The binder covers a surface of the GrpE protein from Streptomyces thermolilacinus where two helices lie beside short strands and a proline-containing loop. It is a nanobody of 112 residues, and numbering runs sequentially along each chain rather than by an antibody scheme. All structures and binding changes described here are computed predictions, not experimental observations.

Target sequence: MVAVAAALGERTRDLQRLKAEYDNYRGRVHRDRLAVREIAVANVLARLLPVLDAVAEAGRNGELTGGFLRVARQLEDELAALGLAAFGAPGEPFDPRVHEAVAYRVSDGVERPVCAEVVRPGYRVGGQLLRPADVVVTGPPAAR

Starting binder sequence: EVQLVESGGGLVQAGGSLRLSCVASGINLGSSSQAWYRQPPGNERDWVATIASTKTYYADSVKGRFTVSRDNAKNTLYLQMNSLEPEDTATYYCWDVRYRIWGQGTLVTVSS

Predicted structure:
Amino acid sequence: MVAVAAALGERTRDLQRLKAEYDNYRGRVHRDRLAVREIAVANVLARLLPVLDAVAEAGRNGELTGGFLRVARQLEDELAALGLAAFGAPGEPFDPRVHEAVAYRVSDGVERPVCAEVVRPGYRVGGQLLRPADVVVTGPPAAR
Amino acid sequence: EVQLVESGGGLVQAGGSLRLSCVASGINLGSSSQAWYRQPPGNERDWVATIASTKTYYADSVKGRFTVSRDNAKNTLYLQMNSLEPEDTATYYCWDVRYRIWGQGTLVTVSS
Repeated sequence: MVAVAAALGERTRDLQRLKAEYDNYRGRVHRDRLAVREIAVANVLARLLPVLDAVAEAGRNGELTGGFLRVARQLEDELAALGLAAFGAPGEPFDPRVHEAVAYRVSDGVERPVCAEVVRPGYRVGGQLLRPADVVVTGPPAAR
Repeated sequence: EVQLVESGGGLVQAGGSLRLSCVASGINLGSSSQAWYRQPPGNERDWVATIASTKTYYADSVKGRFTVSRDNAKNTLYLQMNSLEPEDTATYYCWDVRYRIWGQGTLVTVSS
């Protein structure tokens, strides 16, 4: 009687522990599948970034007109609907997680590094960084 | 043809409010990020605010007083400026991150 009740108690706790471990495993698998899908979309979109750079250059040169403009607008609309977003503006605080410094200029007049110039915009889709913004940084003397 | 055109500047007394607009043509603002800058008389152009997707960022000097927003249906960027001070007097410019282009600016004068 007492020995059977104790054995039942131990088995019940074992099953509860196993269920918790299984639930944790299932949670990890679900998150991993979502992450793979996001990575795949990001990889495809990353291959298109040079095309967007060319469109932006054409726009700056006054070449984005007529049918080319209509195609570019449609492409940009579709990519925005997928969550693609450009970033990197002059004057922003420098963040090495999303900015890549292609040059660093020392200035005693700034307390924290800032993006003085943006050479090329960065892109992300949702939570995935596709490429950093290429920036010229102005900041205090760097410590070695 | 790609253009940004600012408007809504003018003369306002200290403590007052203004809303600036930046209308884009030839580009889709919703697919990019934008920023507001200002150039006080005789000074260099300073960053004011950035809007990126659903996040906004502000220079310390304007936090709590200025709000940047965007209406994608009208392809228009806004800067709501409240509690204006004489130090806010400047020509205000909008900037597009993807195309890296400026508008022509709109003058805001805040009198004491």

At the start, binder Tyr99 in CDR3 lies against the target helices, and binder Arg98 forms a salt bridge with target Glu76. Binder Val97 covers target Ala86 to Gly88, while binder Tyr37 and Trp95 meet target Pro90 in the loop. Each variant is made from the template, meaning the best design so far.

Against the starting template, S33R/Y99N is predicted to give a poorer binder. Binder Ser33 had hydrogen-bonded to the backbone of target Ala86, and binder Tyr99 had rested on target Val55, Ala56, Gly59, Leu64 and Glu76. The variant cannot be placed reliably on the target. Losing the aromatic ring is a plausible cost, but the two swaps cannot be separated.

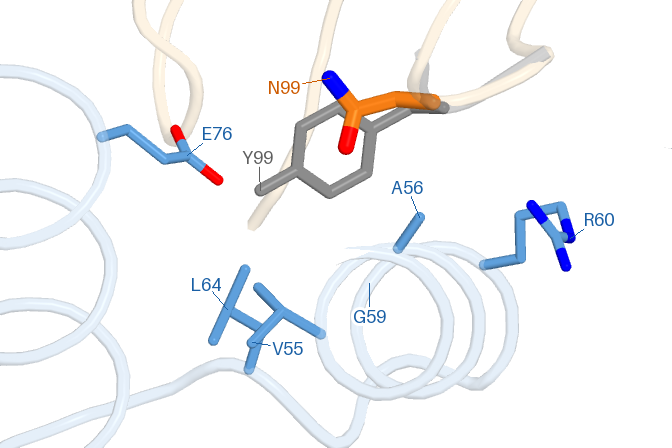
Y99N, with the variant laid onto the earlier pose near target Val55, Ala56, Leu64 and Glu76, showing the old side chain in gray, the new in orange and target residues in blue. The close-ups each come from a single predicted structure, whose polar contacts are dashed; the discussion ignores those that don't recur across predictions.

For T50M, the prediction is that binding rises sharply. In this CDR2 position, threonine and methionine alike only graze target Ala89 and Glu92. Elsewhere, binder Asn28 gains packing on target Arg73 and binder Trp102 on target Pro90, while binder Trp47 leaves target Gly91. The local contacts do not explain so large a gain. Met50 enters the template.

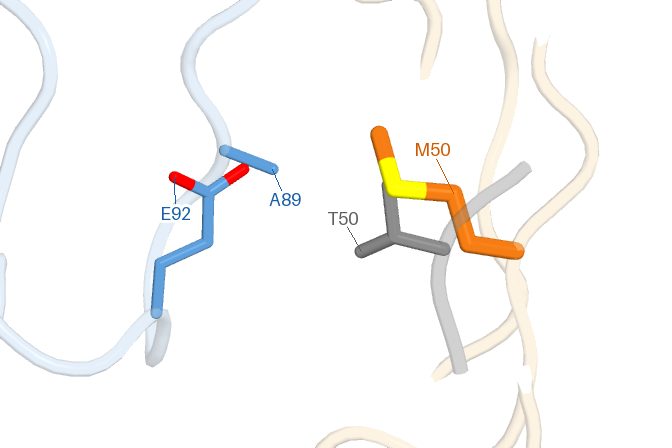
T50M beside target Ala89 and Glu92.

S31L/A52D/R98Q, when placed in the template, shifts predicted binding favorably. In CDR1, Leu31 gives up serine's hydrogen bond to target Asp77, but reaches the nonpolar target residues Leu79, Ala80 and Leu84 and pairs its backbone with that of target Ala86. In CDR2, Asp52 adds a salt bridge to target Arg124. Binder Gln98 hydrogen-bonds to target Glu76, replacing arginine's salt bridge there and losing its bond to target Tyr123. Nonpolar burial and the new charge pair may both contribute, and all three swaps are carried forward.

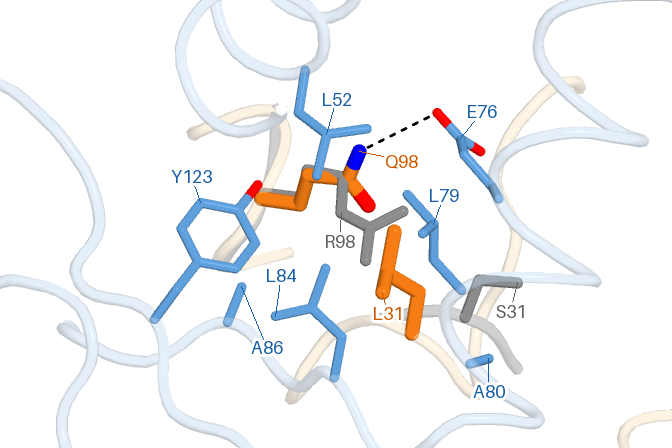
R98Q and S31L among target Glu76, Leu79, Ala80, Leu84, Ala86 and Tyr123.

Modelled binding after L31F/I101E is much weaker. Binder Phe31 keeps the leucine's contacts and adds target Leu52 and Tyr123. In CDR3, however, Glu101 loses the isoleucine's packing on target Arg60, and nearby binder Tyr99 loses its backbone bond to that arginine and its packing on target Val55 and Glu76. A loosened CDR3 seems a likely cause, although the bulkier ring at position 31 could share the blame.

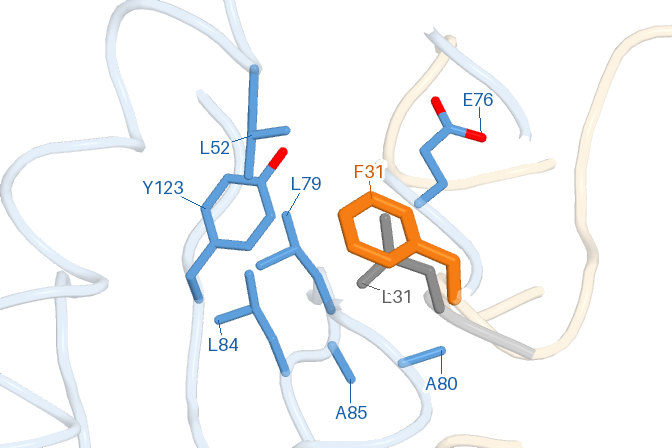
L31F with target Leu52, Glu76, Leu79, Ala80, Leu84 and Tyr123.

Predicted binding to the target after D52E: about the same. Either acid at binder position 52 forms the salt bridge with target Arg124, suggesting that this pairing tolerates an extra methylene. Added packing on target Ala89 and Gly91 from other binder residues brings no clear benefit, and the template keeps Asp52.

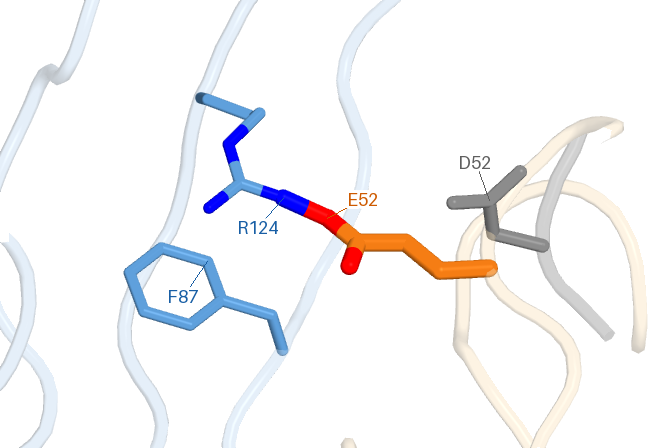
D52E beside target Phe87 and Arg124.

Relative to the template, I27Q/N28K/I101R is predicted to make a far poorer binder. Binder position 27 has little contact before or after. Binder Lys28 trades a hydrogen bond with target Asp77 for a salt bridge, and binder Arg101 bonds to the backbone of target Arg60 instead of packing on that residue. Binder Tyr99 again loses contacts with target Arg60 and Glu76, which hints that Ile101 helps to seat it, though no single swap tests this.

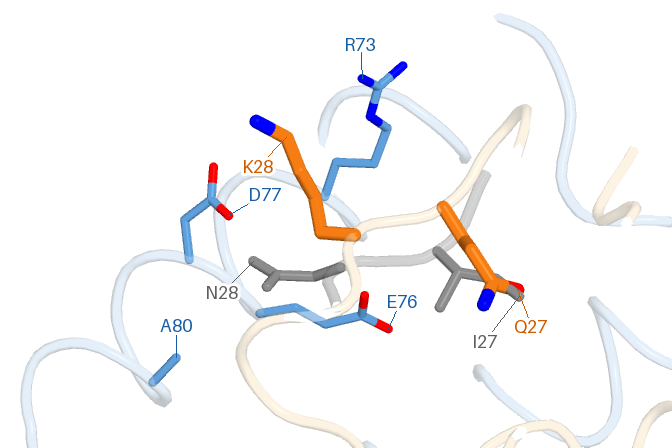
N28K and I27Q near target Arg73, Glu76, Asp77 and Ala80.

The computed call for L31S/Q98R/Y99K is that binding falls steeply. No dependable arrangement of the complex emerges. Two swaps restore starting residues, removing the leucine that lay on target Leu79, Ala80 and Leu84. The third puts a flexible, charged lysine in place of binder Tyr99, probably a poor substitute for a broad ring on a largely nonpolar patch.

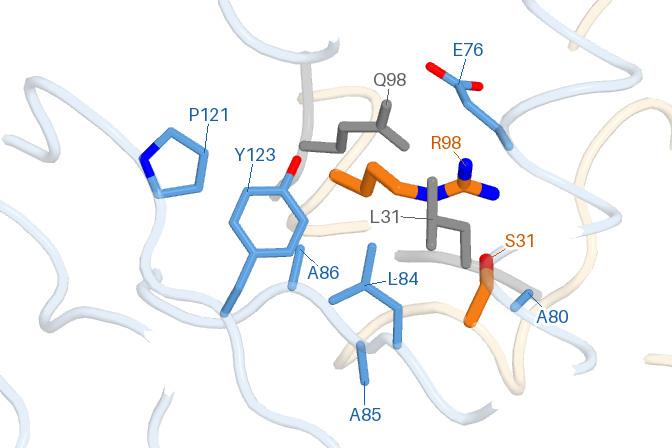
L31S and Q98R with target Glu76, Ala80, Leu84, Ala86 and Tyr123.

N28Q, introduced into the template, shifts modelled binding unfavorably. Asn28 in CDR1 had packed on target Glu76 and hydrogen-bonded to target Asp77, whereas glutamine does neither and leans on target Arg73. Both side chains carry an amide, so the shorter reach of asparagine appears to be what suits this site.

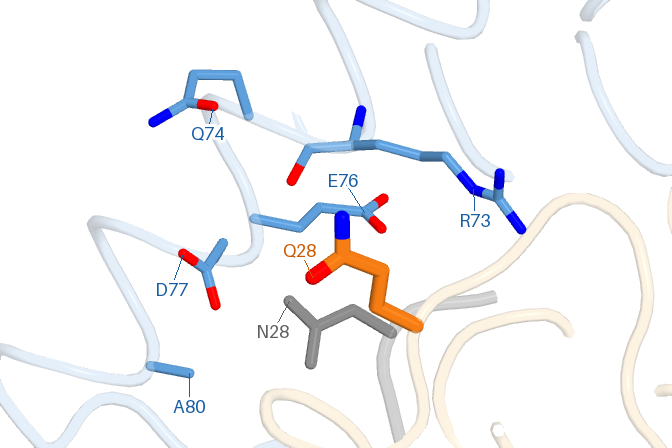
N28Q near target Arg73, Glu76 and Asp77.

Binding after G26K/L31R/R100E is expected to be much weaker. Binder Gly26 had sat at the edge of target Leu64, Leu69 and Arg73, binder Leu31 on a nonpolar patch, and binder Arg100 against target Val118 and Val119, bonding to their backbone. The variant's placement is too uncertain to give new contacts. A charge in the leucine's site could be costly, as could either of the other swaps.

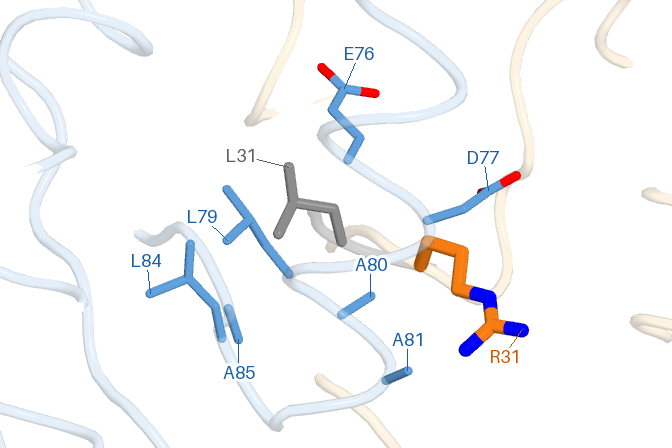
L31R among target Glu76, Asp77, Leu79, Ala80 and Leu84.

Computed binding to the target after L31Y: reduced. Binder Tyr31 retains only the contact with target Ala80, losing target Glu76, Leu79 and Leu84 and the backbone bond to target Ala86. Phenylalanine had stayed in this site in its variant, so the difficulty may be burying the hydroxyl, more than ring size alone.

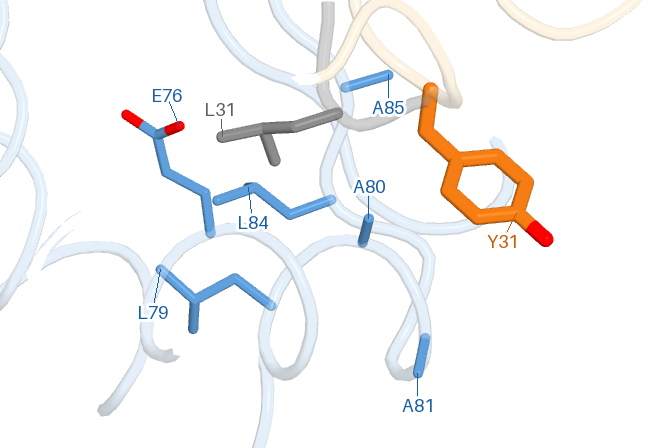
L31Y with target Glu76, Leu79, Ala80 and Leu84.

Compared with the template, V97W/R100D is predicted to leave a far poorer binder. Binder Trp97 abandons valine's place on target Ala86, Phe87 and Gly88 for target Pro90 and Val118 to Pro121. Binder Asp100 loses arginine's hold on target Val118 and Val119 and hardly reaches target Arg60. The whole binder shifts, and its residues 31 and 33 lose their hydrogen bonds to target Ala86. The large indole may force this move, but it is not tested alone.

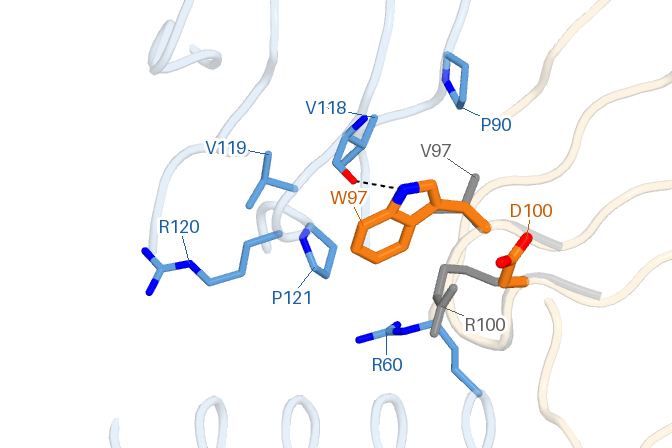
V97W and R100D, with the old binder laid onto the new pose, near target Arg60, Pro90 and Val118 to Pro121.

For S33A, the prediction is that binding goes up. Ser33 in CDR1 had hydrogen-bonded to the backbone of target Ala86, which alanine merely brushes. The contacts alone do not explain the gain; perhaps that bond never repaid the cost of stripping water from the hydroxyl. Ala33 joins the template.

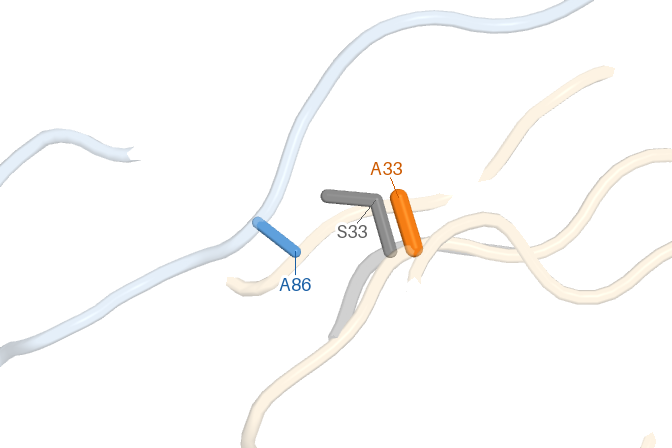
S33A beside target Ala86.

M50T/R100M, when placed in the template, moves computed binding in a favorable direction. Binder Met100 gives up arginine's bonds to the backbone of target Val118 and Val119, but packs on target Arg60 and Pro121 and no longer holds a positive charge near that arginine. The restored binder Thr50 now packs on and hydrogen-bonds to target Glu92, and binder Trp47 settles along target Gly91 to Pro93. Relief of repulsion and a closer fit on the loop may both help. Since methionine was earlier preferred at position 50, either that preference depends on its surroundings or Met100 outweighs its loss. Both swaps are kept.

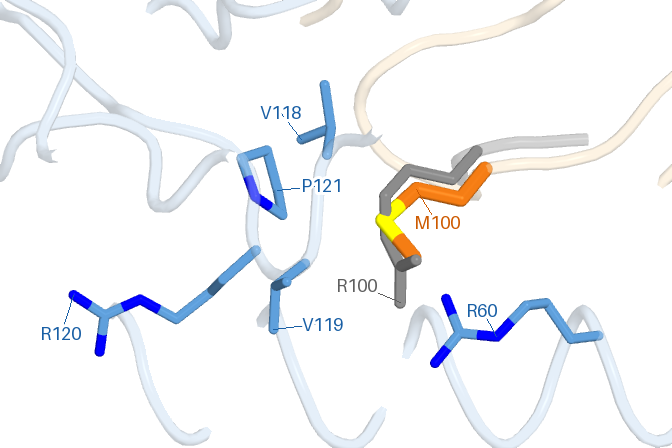
R100M with target Arg60 and Val118 to Pro121.

Predicted binding after L31S is weaker. Binder Ser31 only skims target Glu76, Ala80 and Leu84, where leucine had packed, and the backbone bond to target Ala86 disappears. Binder Trp47 and Thr50 also lose packing on the target loop. This single swap supports a contribution from Leu31 itself, probably through filling the nonpolar site between helix and strand.

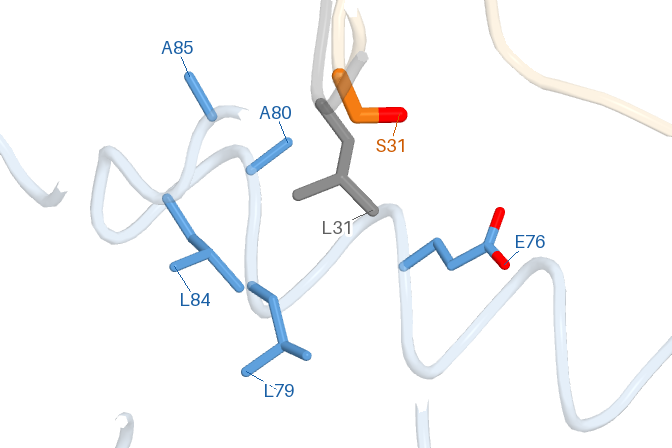
L31S near target Glu76, Leu79, Ala80 and Leu84.

Modelled binding to the target after A35S/Y99H: reduced. Binder position 35 stays marginal to the interface near target Ala89. Binder His99 preserves the hydrogen bonds to target Arg60 and Glu76, but of tyrosine's packing partners it keeps only target Ala56. The smaller ring is a likely cause, although some contacts with target Glu92 and Pro93 are also lost and Ser35 may play a part.

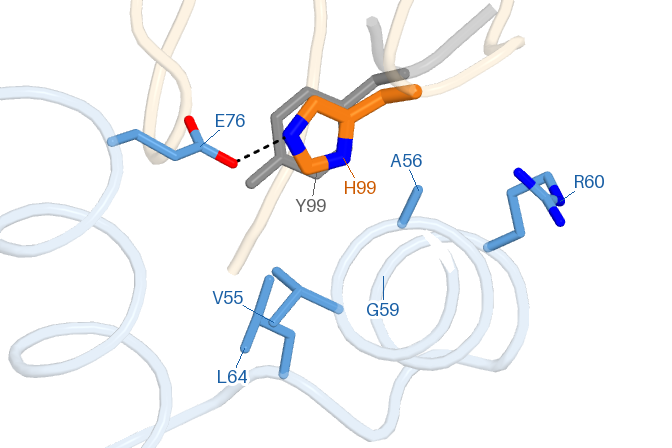
Y99H among target Val55, Ala56, Gly59, Arg60, Leu64 and Glu76.

Against the template, Y99Q is predicted to yield a much poorer binder. Binder Gln99 still touches target Ala56 and keeps the backbone bond to target Arg60. It loses target Val55, Gly59 and Leu64, along with both packing and hydrogen bonding at target Glu76. A slim amide apparently cannot span the two helices as the phenol ring does.

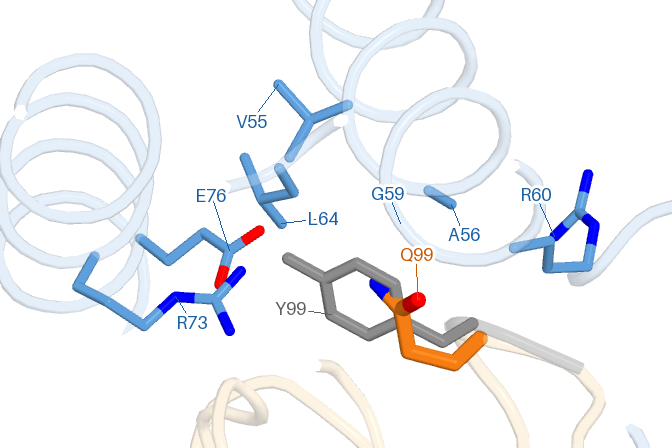
Y99Q with target Val55, Ala56, Gly59, Arg60, Leu64 and Glu76.

The computed call for Y99D is that binding drops sharply. Binder Asp99 gains a salt bridge with target Arg73, but forfeits all of tyrosine's contacts and brings a negative charge close to target Glu76. The new pairing seems unable to offset the lost packing and the repulsion.

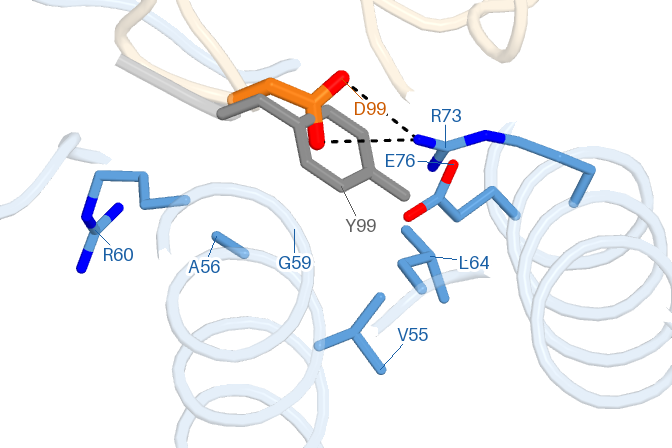
Y99D near target Val55, Leu64, Arg73 and Glu76.

Q98L, set into the template, shifts predicted binding unfavorably. Binder Leu98 cannot make glutamine's hydrogen bond to target Glu76 and lies only loosely near target Ala56, Arg60 and Tyr123. Both arginine and glutamine engage that glutamate, so the position probably calls for a hydrogen-bond donor. Gln98 stays.

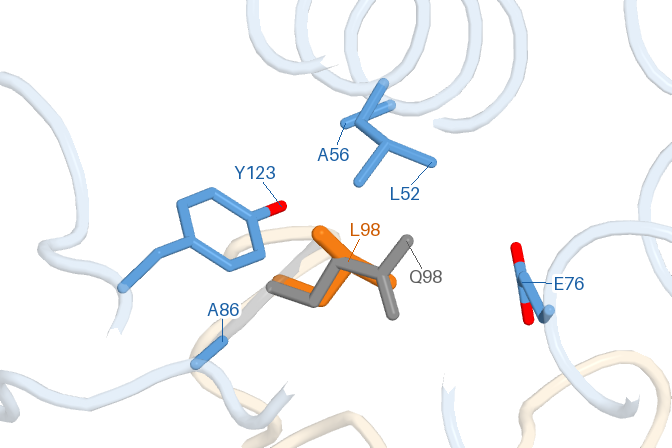
Q98L with target Leu52, Ala56, Glu76, Ala86 and Tyr123.

The best design overall is the template reached with M50T/R100M. It differs from the start by S31L/S33A/A52D/R98Q/R100M, is predicted to bind far better, and has a confidently modelled interface.

Final binder sequence: EVQLVESGGGLVQAGGSLRLSCVASGINLGLSAQAWYRQPPGNERDWVATIDSTKTYYADSVKGRFTVSRDNAKNTLYLQMNSLEPEDTATYYCWDVQYMIWGQGTLVTVSS

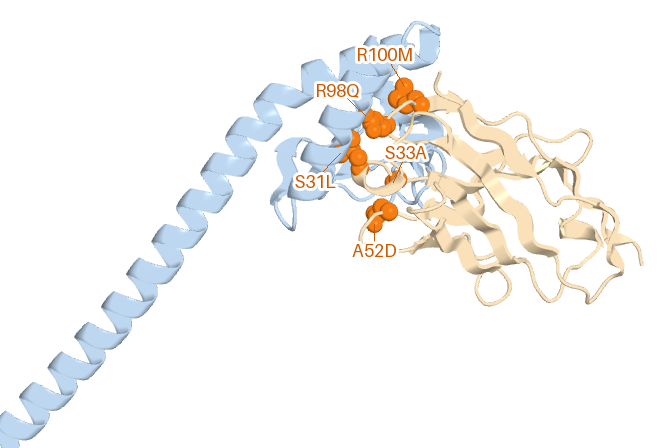
The whole final complex, with the target in pale blue, the binder in pale orange and side chains that differ from the start as orange spheres.

The predictions favor a binder anchored by tyrosine at position 99, covering the target helices and bonding to target Glu76, and by leucine at 31, against target Ala80 and Leu84. Around these they favor well-placed polar groups: binder Asn28 for target Asp77, binder Gln98 for target Glu76, and either acid at binder position 52 for target Arg124. Alanine is preferred to serine at 33. Combined swaps suggest, less firmly, moderately sized nonpolar side chains at binder positions 97, 100 and 101, the last two lying on target Arg60. Binder Tyr37, Trp47, Thr50 and Trp95 hold the target loop from Pro90 to Pro93, although the choice at 50 may depend on context.

The predictions disfavor smaller polar or charged residues at binder position 99, serine or tyrosine at 31, a longer amide at 28 and leucine at 98. Variants that introduce charge at 31 or 101, an acid at 100 or tryptophan at 97 also fare badly, though always alongside other swaps. On this surface, a new salt bridge is not expected to make up for unseating a well-packed anchor.